Scientist: The starting design is this nanobody: QVQLVESGGGLVQAGGSLKVSCAASGRTLSDLSVAWFRQAPGKEREFVSGIYRYGTIKYADSVKGRFTISRDNTKNTVSLQMDSLKPEDTAVYYCAAAEPSRTGLKKAEYMDYWGQGTQVTVSS

Its target is acyl carrier protein from Burkholderia pseudomallei: SASPAASPPQPGDAPAPARLHAYLRDKLSQVLKLPPERIETDASFASYGVDSIMAMALITALEKELGSLPKTLFFEHESIEELGEYLLERQGQERACHASNV

Modelled complex:
Amino acid sequence: SASPAASPPQPGDAPAPARLHAYLRDKLSQVLKLPPERIETDASFASYGVDSIMAMALITALEKELGSLPKTLFFEHESIEELGEYLLERQGQERACHASNV
Amino acid sequence: QVQLVESGGGLVQAGGSLKVSCAASGRTLSDLSVAWFRQAPGKEREFVSGIYRYGTIKYADSVKGRFTISRDNTKNTVSLQMDSLKPEDTAVYYCAAAEPSRTGLKKAEYMDYWGQGTQVTVSS
Repeated sequence: SASPAASPPQPGDAPAPARLHAYLRDKLSQVLKLPPERIETDASFASYGVDSIMAMALITALEKELGSLPKTLFFEHESIEELGEYLLERQGQERACHASNV
Repeated sequence: QVQLVESGGGLVQAGGSLKVSCAASGRTLSDLSVAWFRQAPGKEREFVSGIYRYGTIKYADSVKGRFTISRDNTKNTVSLQMDSLKPEDTAVYYCAAAEPSRTGLKKAEYMDYWGQGTQVTVSS
């Protein structure tokens, strides 16, 4: 597949952290106007020049899909990887991996 | 009741290697965020490396490229392989763990459990 990170819902695909990292990379790509491959998941948001205006734009974009988020999100979590850990814990929905199939 | 016990500290020459390990009882470490902190005399306890519950790994800039953190779920341990050691790495190394939470690994005040520490001394 030419773009394996483009389809996160496939069974047996990348683990939940990897899918979330790809999602966040795409959101940052849209706000930063950079190709997703230029965005490293372990690099600090500050290294890409994320300022308070961009952080608010990112929060607004994320809230459309994830619900209310703290305004300090990009202060408390300095990289895609750290933000992903927070989002996984916040959801409390480990059941995304346990989709019911009775 | 969670207990963390560090081991593997000791005296080593500059340029040498040492591995410290943290074993836990009362809890599975893969269900926690686990971090190594260190404290040299007269200095604040500082973050060295950590592994989040979902597998994200972080290193302090001063150790990146020289230290490698790993988690062994079979032994319920988290280890820190320390290569290319320098005298400034001399410190007591503490294993710490936090319940699954929305806070990061880098601040000591976010840790719920602490080991007693193991001394690492790097001679020049």

Numbering each chain sequentially, how does the nanobody sit?

Colleague: Its CDR2 and CDR3 loops cover an acidic, largely helical patch. In CDR2, Y52, Y54 and T56 gather around the target's E85, which hydrogen-bonds with the binder's Y54, G55 and T56. The binder's R53 forms a salt bridge to target E89, and its K58 to E82. In CDR3, P100 rests on target E89, R102 lies against target Y86, and K106 pairs with target E78 and E82. All structures and binding effects here are computed predictions, not experimental findings.

Scientist: How would Y52S/R102K change the interaction with the target?

Colleague: It is predicted to weaken it greatly, leaving no reliable pose. Serine removes the ring lying on target E82 and E85, while lysine alters the side chain against target Y86. Either change could be responsible.

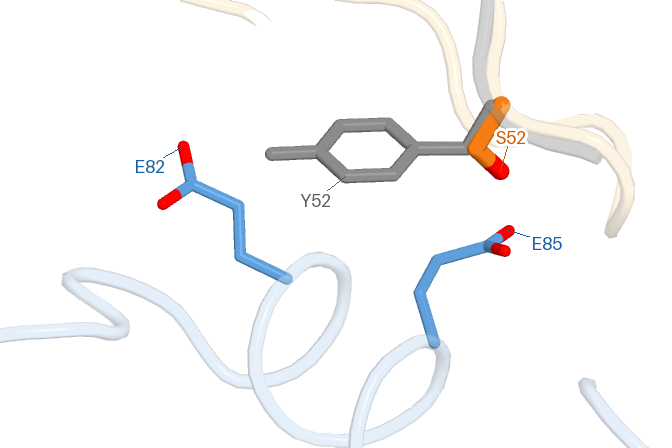
Y52S on the earlier pose, with the old side chain gray, the new one orange, and target E82 and E85 blue. Each close-up shows one of several predicted models, with close polar atoms joined by dashes; the text goes by what most predictions agree on, which may be fewer bonds.

Scientist: Suppose someone swaps in Y54W/T56F/I57T. Would that be an upgrade for binding?

Colleague: No, a large predicted downgrade, with no dependable placement. Bigger rings at binder positions 54 and 56 may crowd target E85, and phenylalanine lacks threonine's hydrogen-bonding hydroxyl. The binder's I57 only grazes target E81, but its share can't be separated out.

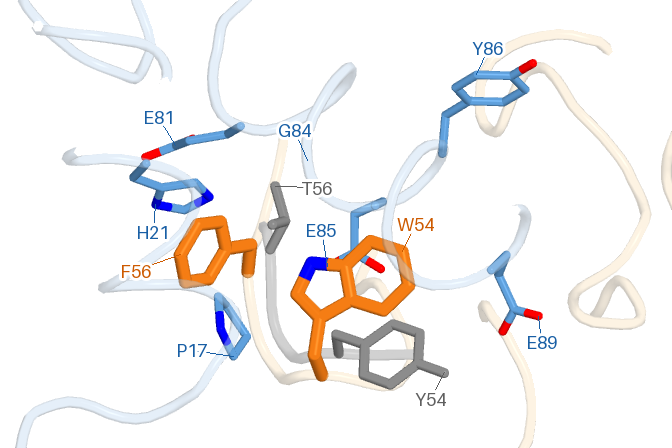
Y54W and T56F on the earlier pose, near target H21, E81, E85 and E89.

Scientist: Is Y54E harmful or helpful?

Colleague: Very harmful, apparently: the prediction finds no convincing complex. The tyrosine lies across target E85, L88 and E89. Glutamate gives up that broad surface and probably meets repulsion from the acids.

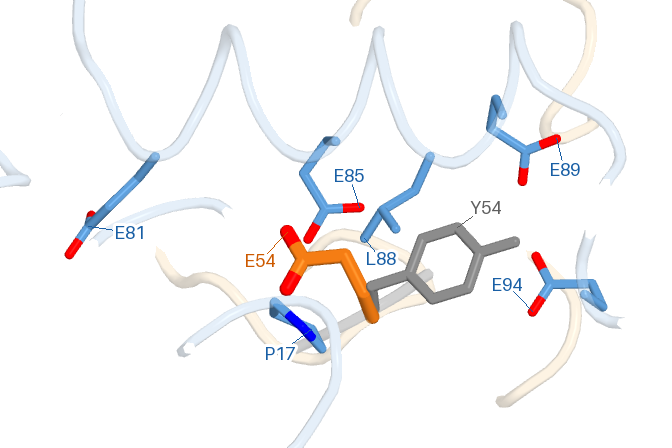
Y54E on the earlier pose, near target E85, L88 and E89.

Scientist: Would ordering Y52V give me a better binder than I have now?

Colleague: No, a far worse one is expected, with no trustworthy pose. Short, branched valine probably can't cover target E82 and E85 as the ring does. The starting design remains the incumbent.

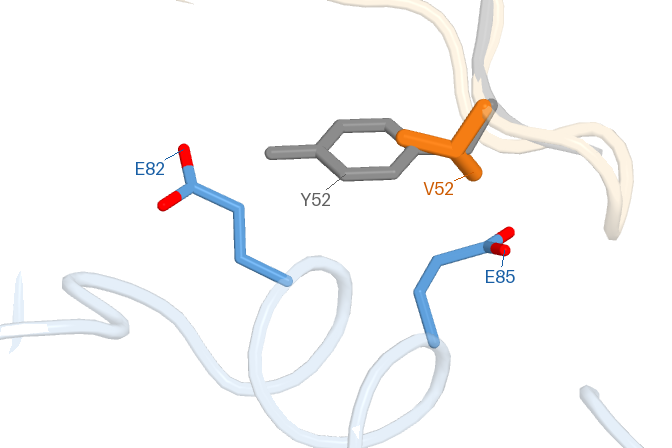
Y52V on the earlier pose, beside target E82 and E85.

Scientist: How would Y52F/K58S/K107R change the interaction?

Colleague: It would strengthen it, by prediction, making this the incumbent. F52 keeps a ring on target E82 and E85 and also reaches E81. S58 gives up the salt bridge to target E82, while R107 in CDR3 pairs with target E78 and E82, where lysine had no steady contact.

The pose shifts too. The binder's G55 and T56 lose their hydrogen bonds to target E85, and R53 gains a backbone bond to it. T56 meets target H21, and framework K64 pairs with target D42. No single change can take the credit.

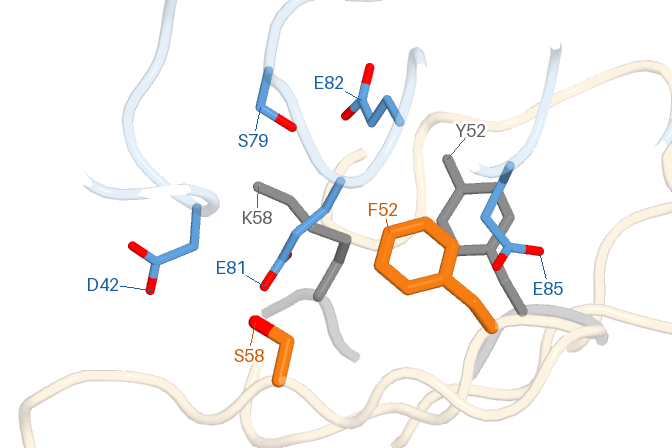
Y52F and K58S with target D42, E81, E82 and E85.

Scientist: Suppose I swap in R53K. An upgrade?

Colleague: Yes, a predicted upgrade, and it carries forward. This CDR2 lysine keeps both the backbone hydrogen bond to target E85 and the salt bridge to E89, so the contacts don't explain the gain.

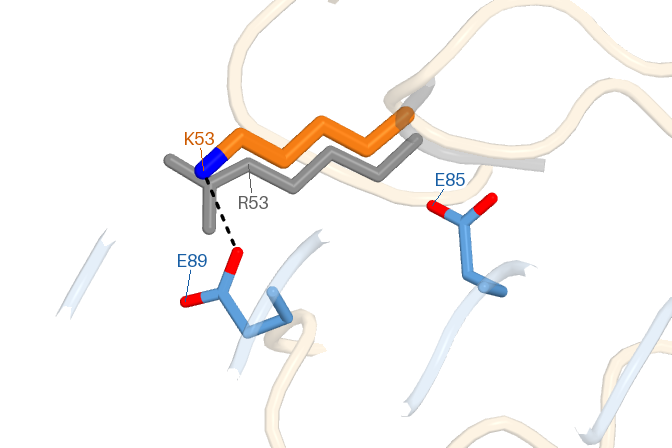
R53K with target E85 and E89.

Scientist: Is F52M/P100I harmful or helpful?

Colleague: Severely harmful in the model, which can't settle on a pose. Flexible methionine replaces the flat ring on target E81, E82 and E85. Isoleucine replaces the proline on target E89 and may loosen CDR3. Either could matter.

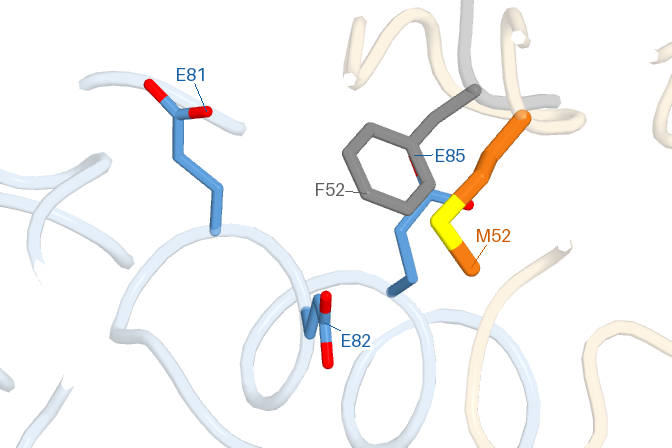
F52M with target E81, E82 and E85.

Scientist: Would ordering G104R give me a better binder?

Colleague: No, an equivalent one by prediction, so the incumbent stays. The CDR3 glycine hardly reaches target E82. Arginine hydrogen-bonds to the backbone of target F75 and E76 and pairs with E78, and the binder's K106 gains a bond to the backbone of target D42. However, R107 loses its bridge to target E82, which may offset the additions.

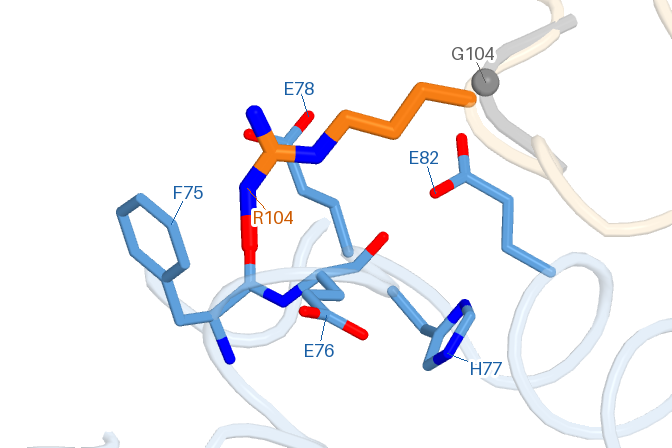
G104R with target F75, E76, E78 and E82.

Scientist: What would T103I do to the interaction?

Colleague: It is predicted to weaken it sharply. This CDR3 threonine hydrogen-bonds to target H77 and nestles among H77, E82, E85 and Y86. Isoleucine, larger and without a hydroxyl, touches only target E76 and H77. Although T56 and S58 gain hydrogen bonds, F52 loses target E81 and E82, and R107 its bridge to E82. The site seems to suit something small and polar.

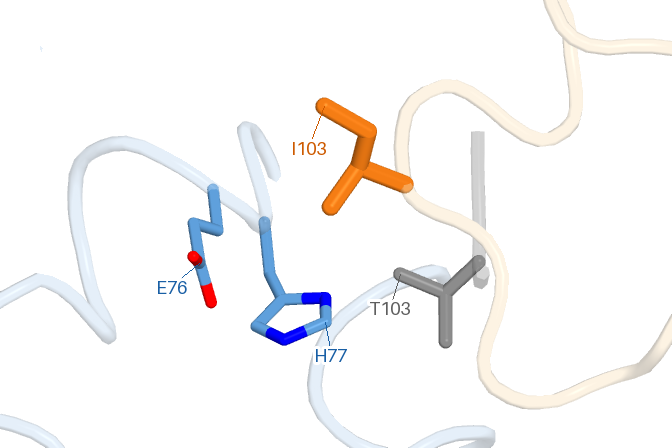
T103I near target E76 and H77, with the old binder laid onto the new pose.

Scientist: Suppose someone swaps in L32F. Is that an upgrade?

Colleague: No, more of a wash in the prediction, and it isn't kept. Neither side chain at this CDR1 position makes lasting contact with the target.

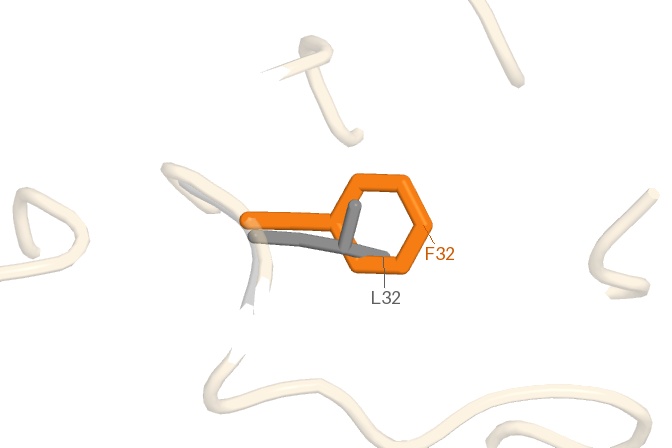
L32F, with no target residue close enough to be drawn.

Scientist: Does Y54V harm or help?

Colleague: It does great harm to modelled binding, and no clear pose emerges. In the incumbent, Y54 spans target E85, L88 and E89 and hydrogen-bonds to E89. Neutral valine fares badly just as glutamate does, suggesting that losing the tyrosine is costly whatever the charge.

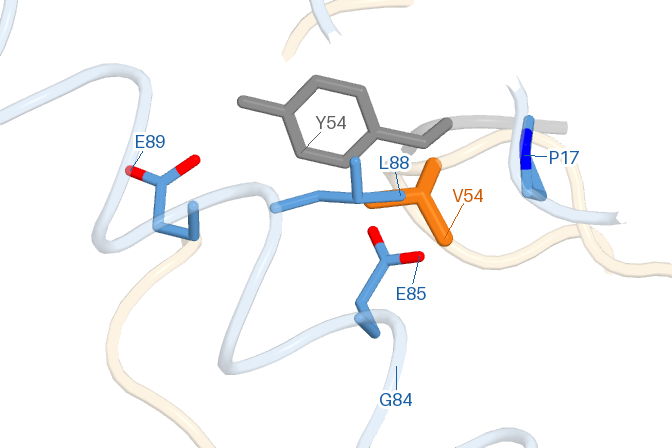
Y54V on the earlier pose, near target E85, L88 and E89.

Scientist: Would T103F give me a better binder?

Colleague: No, a much worse one is predicted, with uncertain placement. Phenylalanine can't supply threonine's hydrogen bond to target H77, and is probably too bulky for the space beside E82, E85 and Y86.

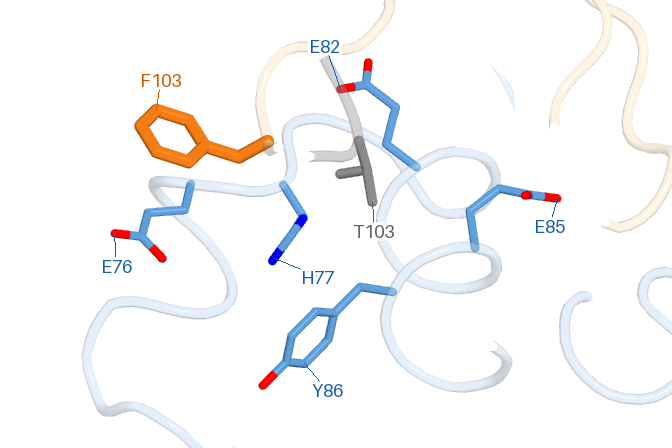
T103F with target H77, E82, E85 and Y86.

Scientist: How would K106R change the interaction?

Colleague: It is expected to strengthen it, giving a new incumbent. By this round the CDR3 lysine only brushes target D42. Arginine forms salt bridges with both D42 and E81, plausibly because its longer, forked side chain spans them. The binder's S58 also gains a hydrogen bond to target E81, though T56 loses its contact there and framework D61 comes near the like-charged target D42.

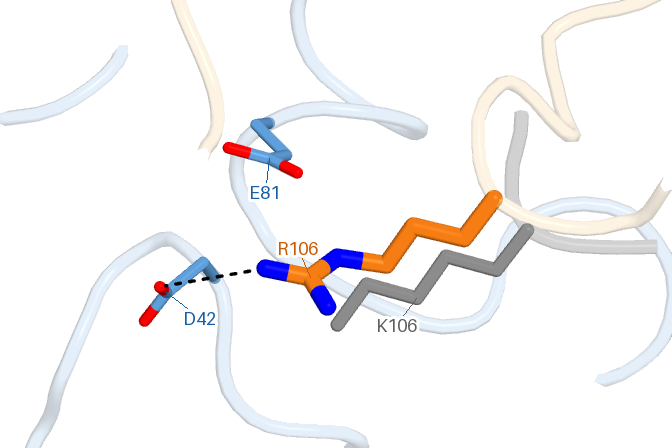
K106R with target D42 and E81.

Scientist: Suppose I put in S33R/G55P/Y59F. Would that be an upgrade?

Colleague: No, a steep computed downgrade, without a credible pose. S33 in CDR1 skims target E85, Y59 in CDR2 skims target D42, and G55 has no steady partner, so lost contacts explain little. Arginine might crowd the interface, or proline might distort CDR2.

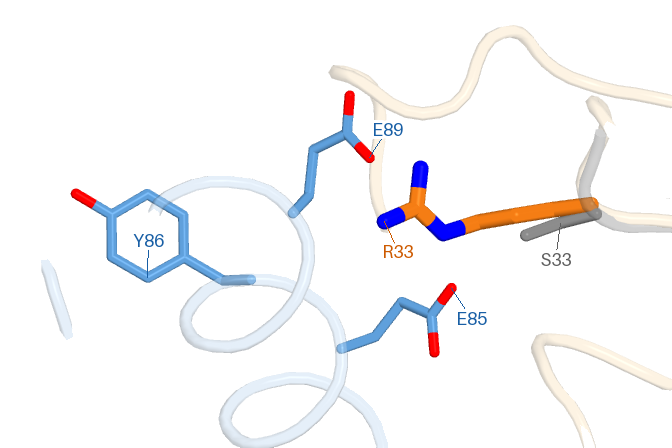
S33R on the earlier pose, near target E85, Y86 and E89.

Scientist: Is G55S/T56M harmful or helpful?

Colleague: Very harmful, apparently, and the predicted pose is unreliable. The CDR2 turn may need glycine's backbone freedom, or methionine may fit poorly where T56 meets target H21. This round can't distinguish them.

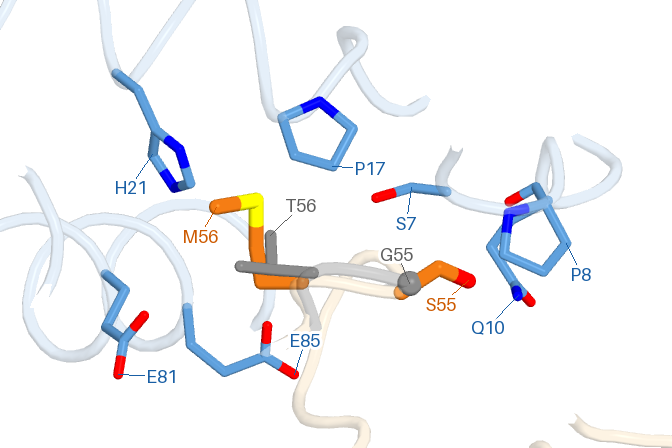
G55S and T56M on the earlier pose, near target P17, H21, E81 and E85.

Scientist: Would ordering T103R get me a better binder?

Colleague: No, a worse one by prediction. Arginine only grazes target E76 and H77, giving up threonine's hydrogen bond and close fit. Despite some new packing elsewhere, Y54 loses its backbone bond to target E85 and R106 its bridge to target E81. Even on this acidic surface, positive charge seems no substitute for fit.

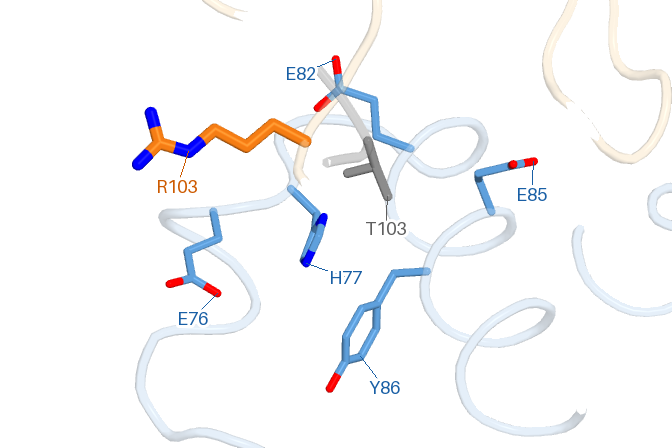
T103R with target E76, H77, E82, E85 and Y86.

Scientist: How would A98L/G104R affect the interaction?

Colleague: It would strengthen it in the model, and both CDR3 changes carry forward. R104 hydrogen-bonds to the backbone of target F75 and lies along E76, E78 and E82. T103 gains a bond to the backbone of target E82 and T56 regains target E81, while R106 loses its bridge to E81.

Binder position 98 has no steady target contact as either alanine or leucine. G104R alone is a wash before K106R enters, so leucine may help shape the loop, or the changed background may matter.

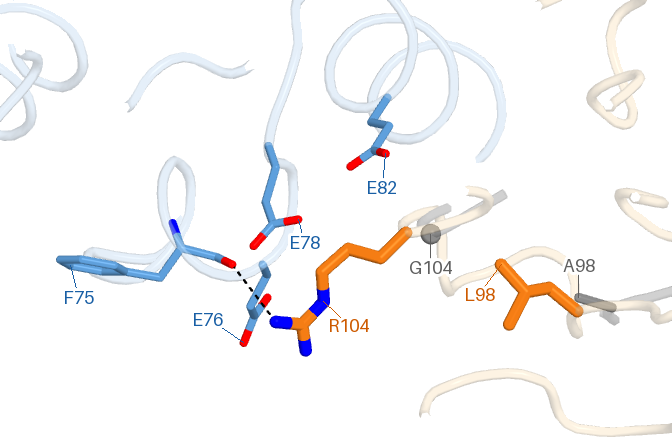
A98L and G104R with target F75, E76, E78 and E82.

Scientist: Suppose someone swaps in R104Y. An upgrade?

Colleague: No, a predicted downgrade. Tyrosine makes only glancing contact with target E76 and E82. The bond to target F75 disappears, as does T103's bond to the backbone of target E82. Arginine's flexible reach and charge probably suit this acidic loop better.

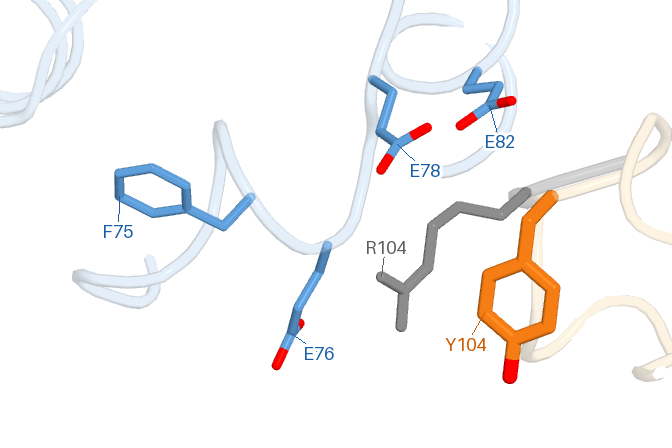
R104Y with target F75, E76, E78 and E82.

Scientist: Which design comes out best overall?

Colleague: The one carrying Y52F/R53K/K58S/A98L/G104R/K106R/K107R. It is predicted to bind far better than the start, with a confidently modelled interface.

Its sequence is: QVQLVESGGGLVQAGGSLKVSCAASGRTLSDLSVAWFRQAPGKEREFVSGIFKYGTISYADSVKGRFTISRDNTKNTVSLQMDSLKPEDTAVYYCAALEPSRTRLRRAEYMDYWGQGTQVTVSS

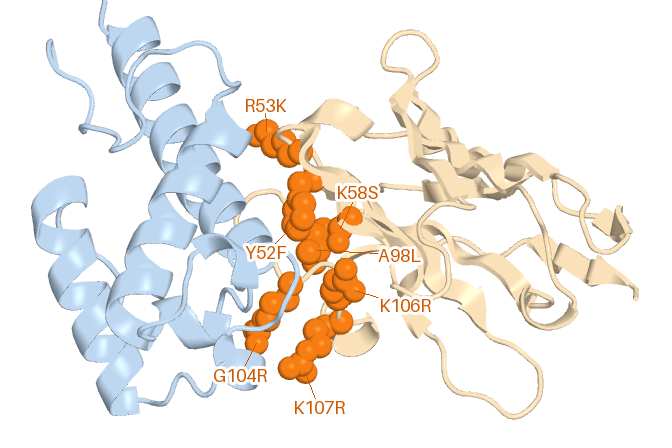
The whole final complex, with the target pale blue, the binder pale orange and side chains that differ from the start as orange spheres.

Scientist: So what does this target want from a binder?

Colleague: The predictions favor a closely fitted center with positive charges around it. At the center, they favor aromatic rings at binder positions 52 and 54, here phenylalanine and tyrosine, lying along the target helix from E81 to E89. They also favor small, polar threonine at 103, bonded to target H77.

Around that center, the binder's K53 pairs with target E89, its K64 and R106 with D42, and its R107 with E78, while its R104 reaches the backbone of F75. The preferred cation depends on the site: lysine at 53, arginine at 106. The binder's T56, S58 and P100 add supporting contacts, though no round isolates them.

The predictions argue against removing either ring, putting an acid at 54, enlarging 103, or trading arginine for tyrosine at 104. Combined changes that disturb G55 or T56 also fare badly. Added positive charge is expected to help only where the side chain fits and leaves the central contacts intact.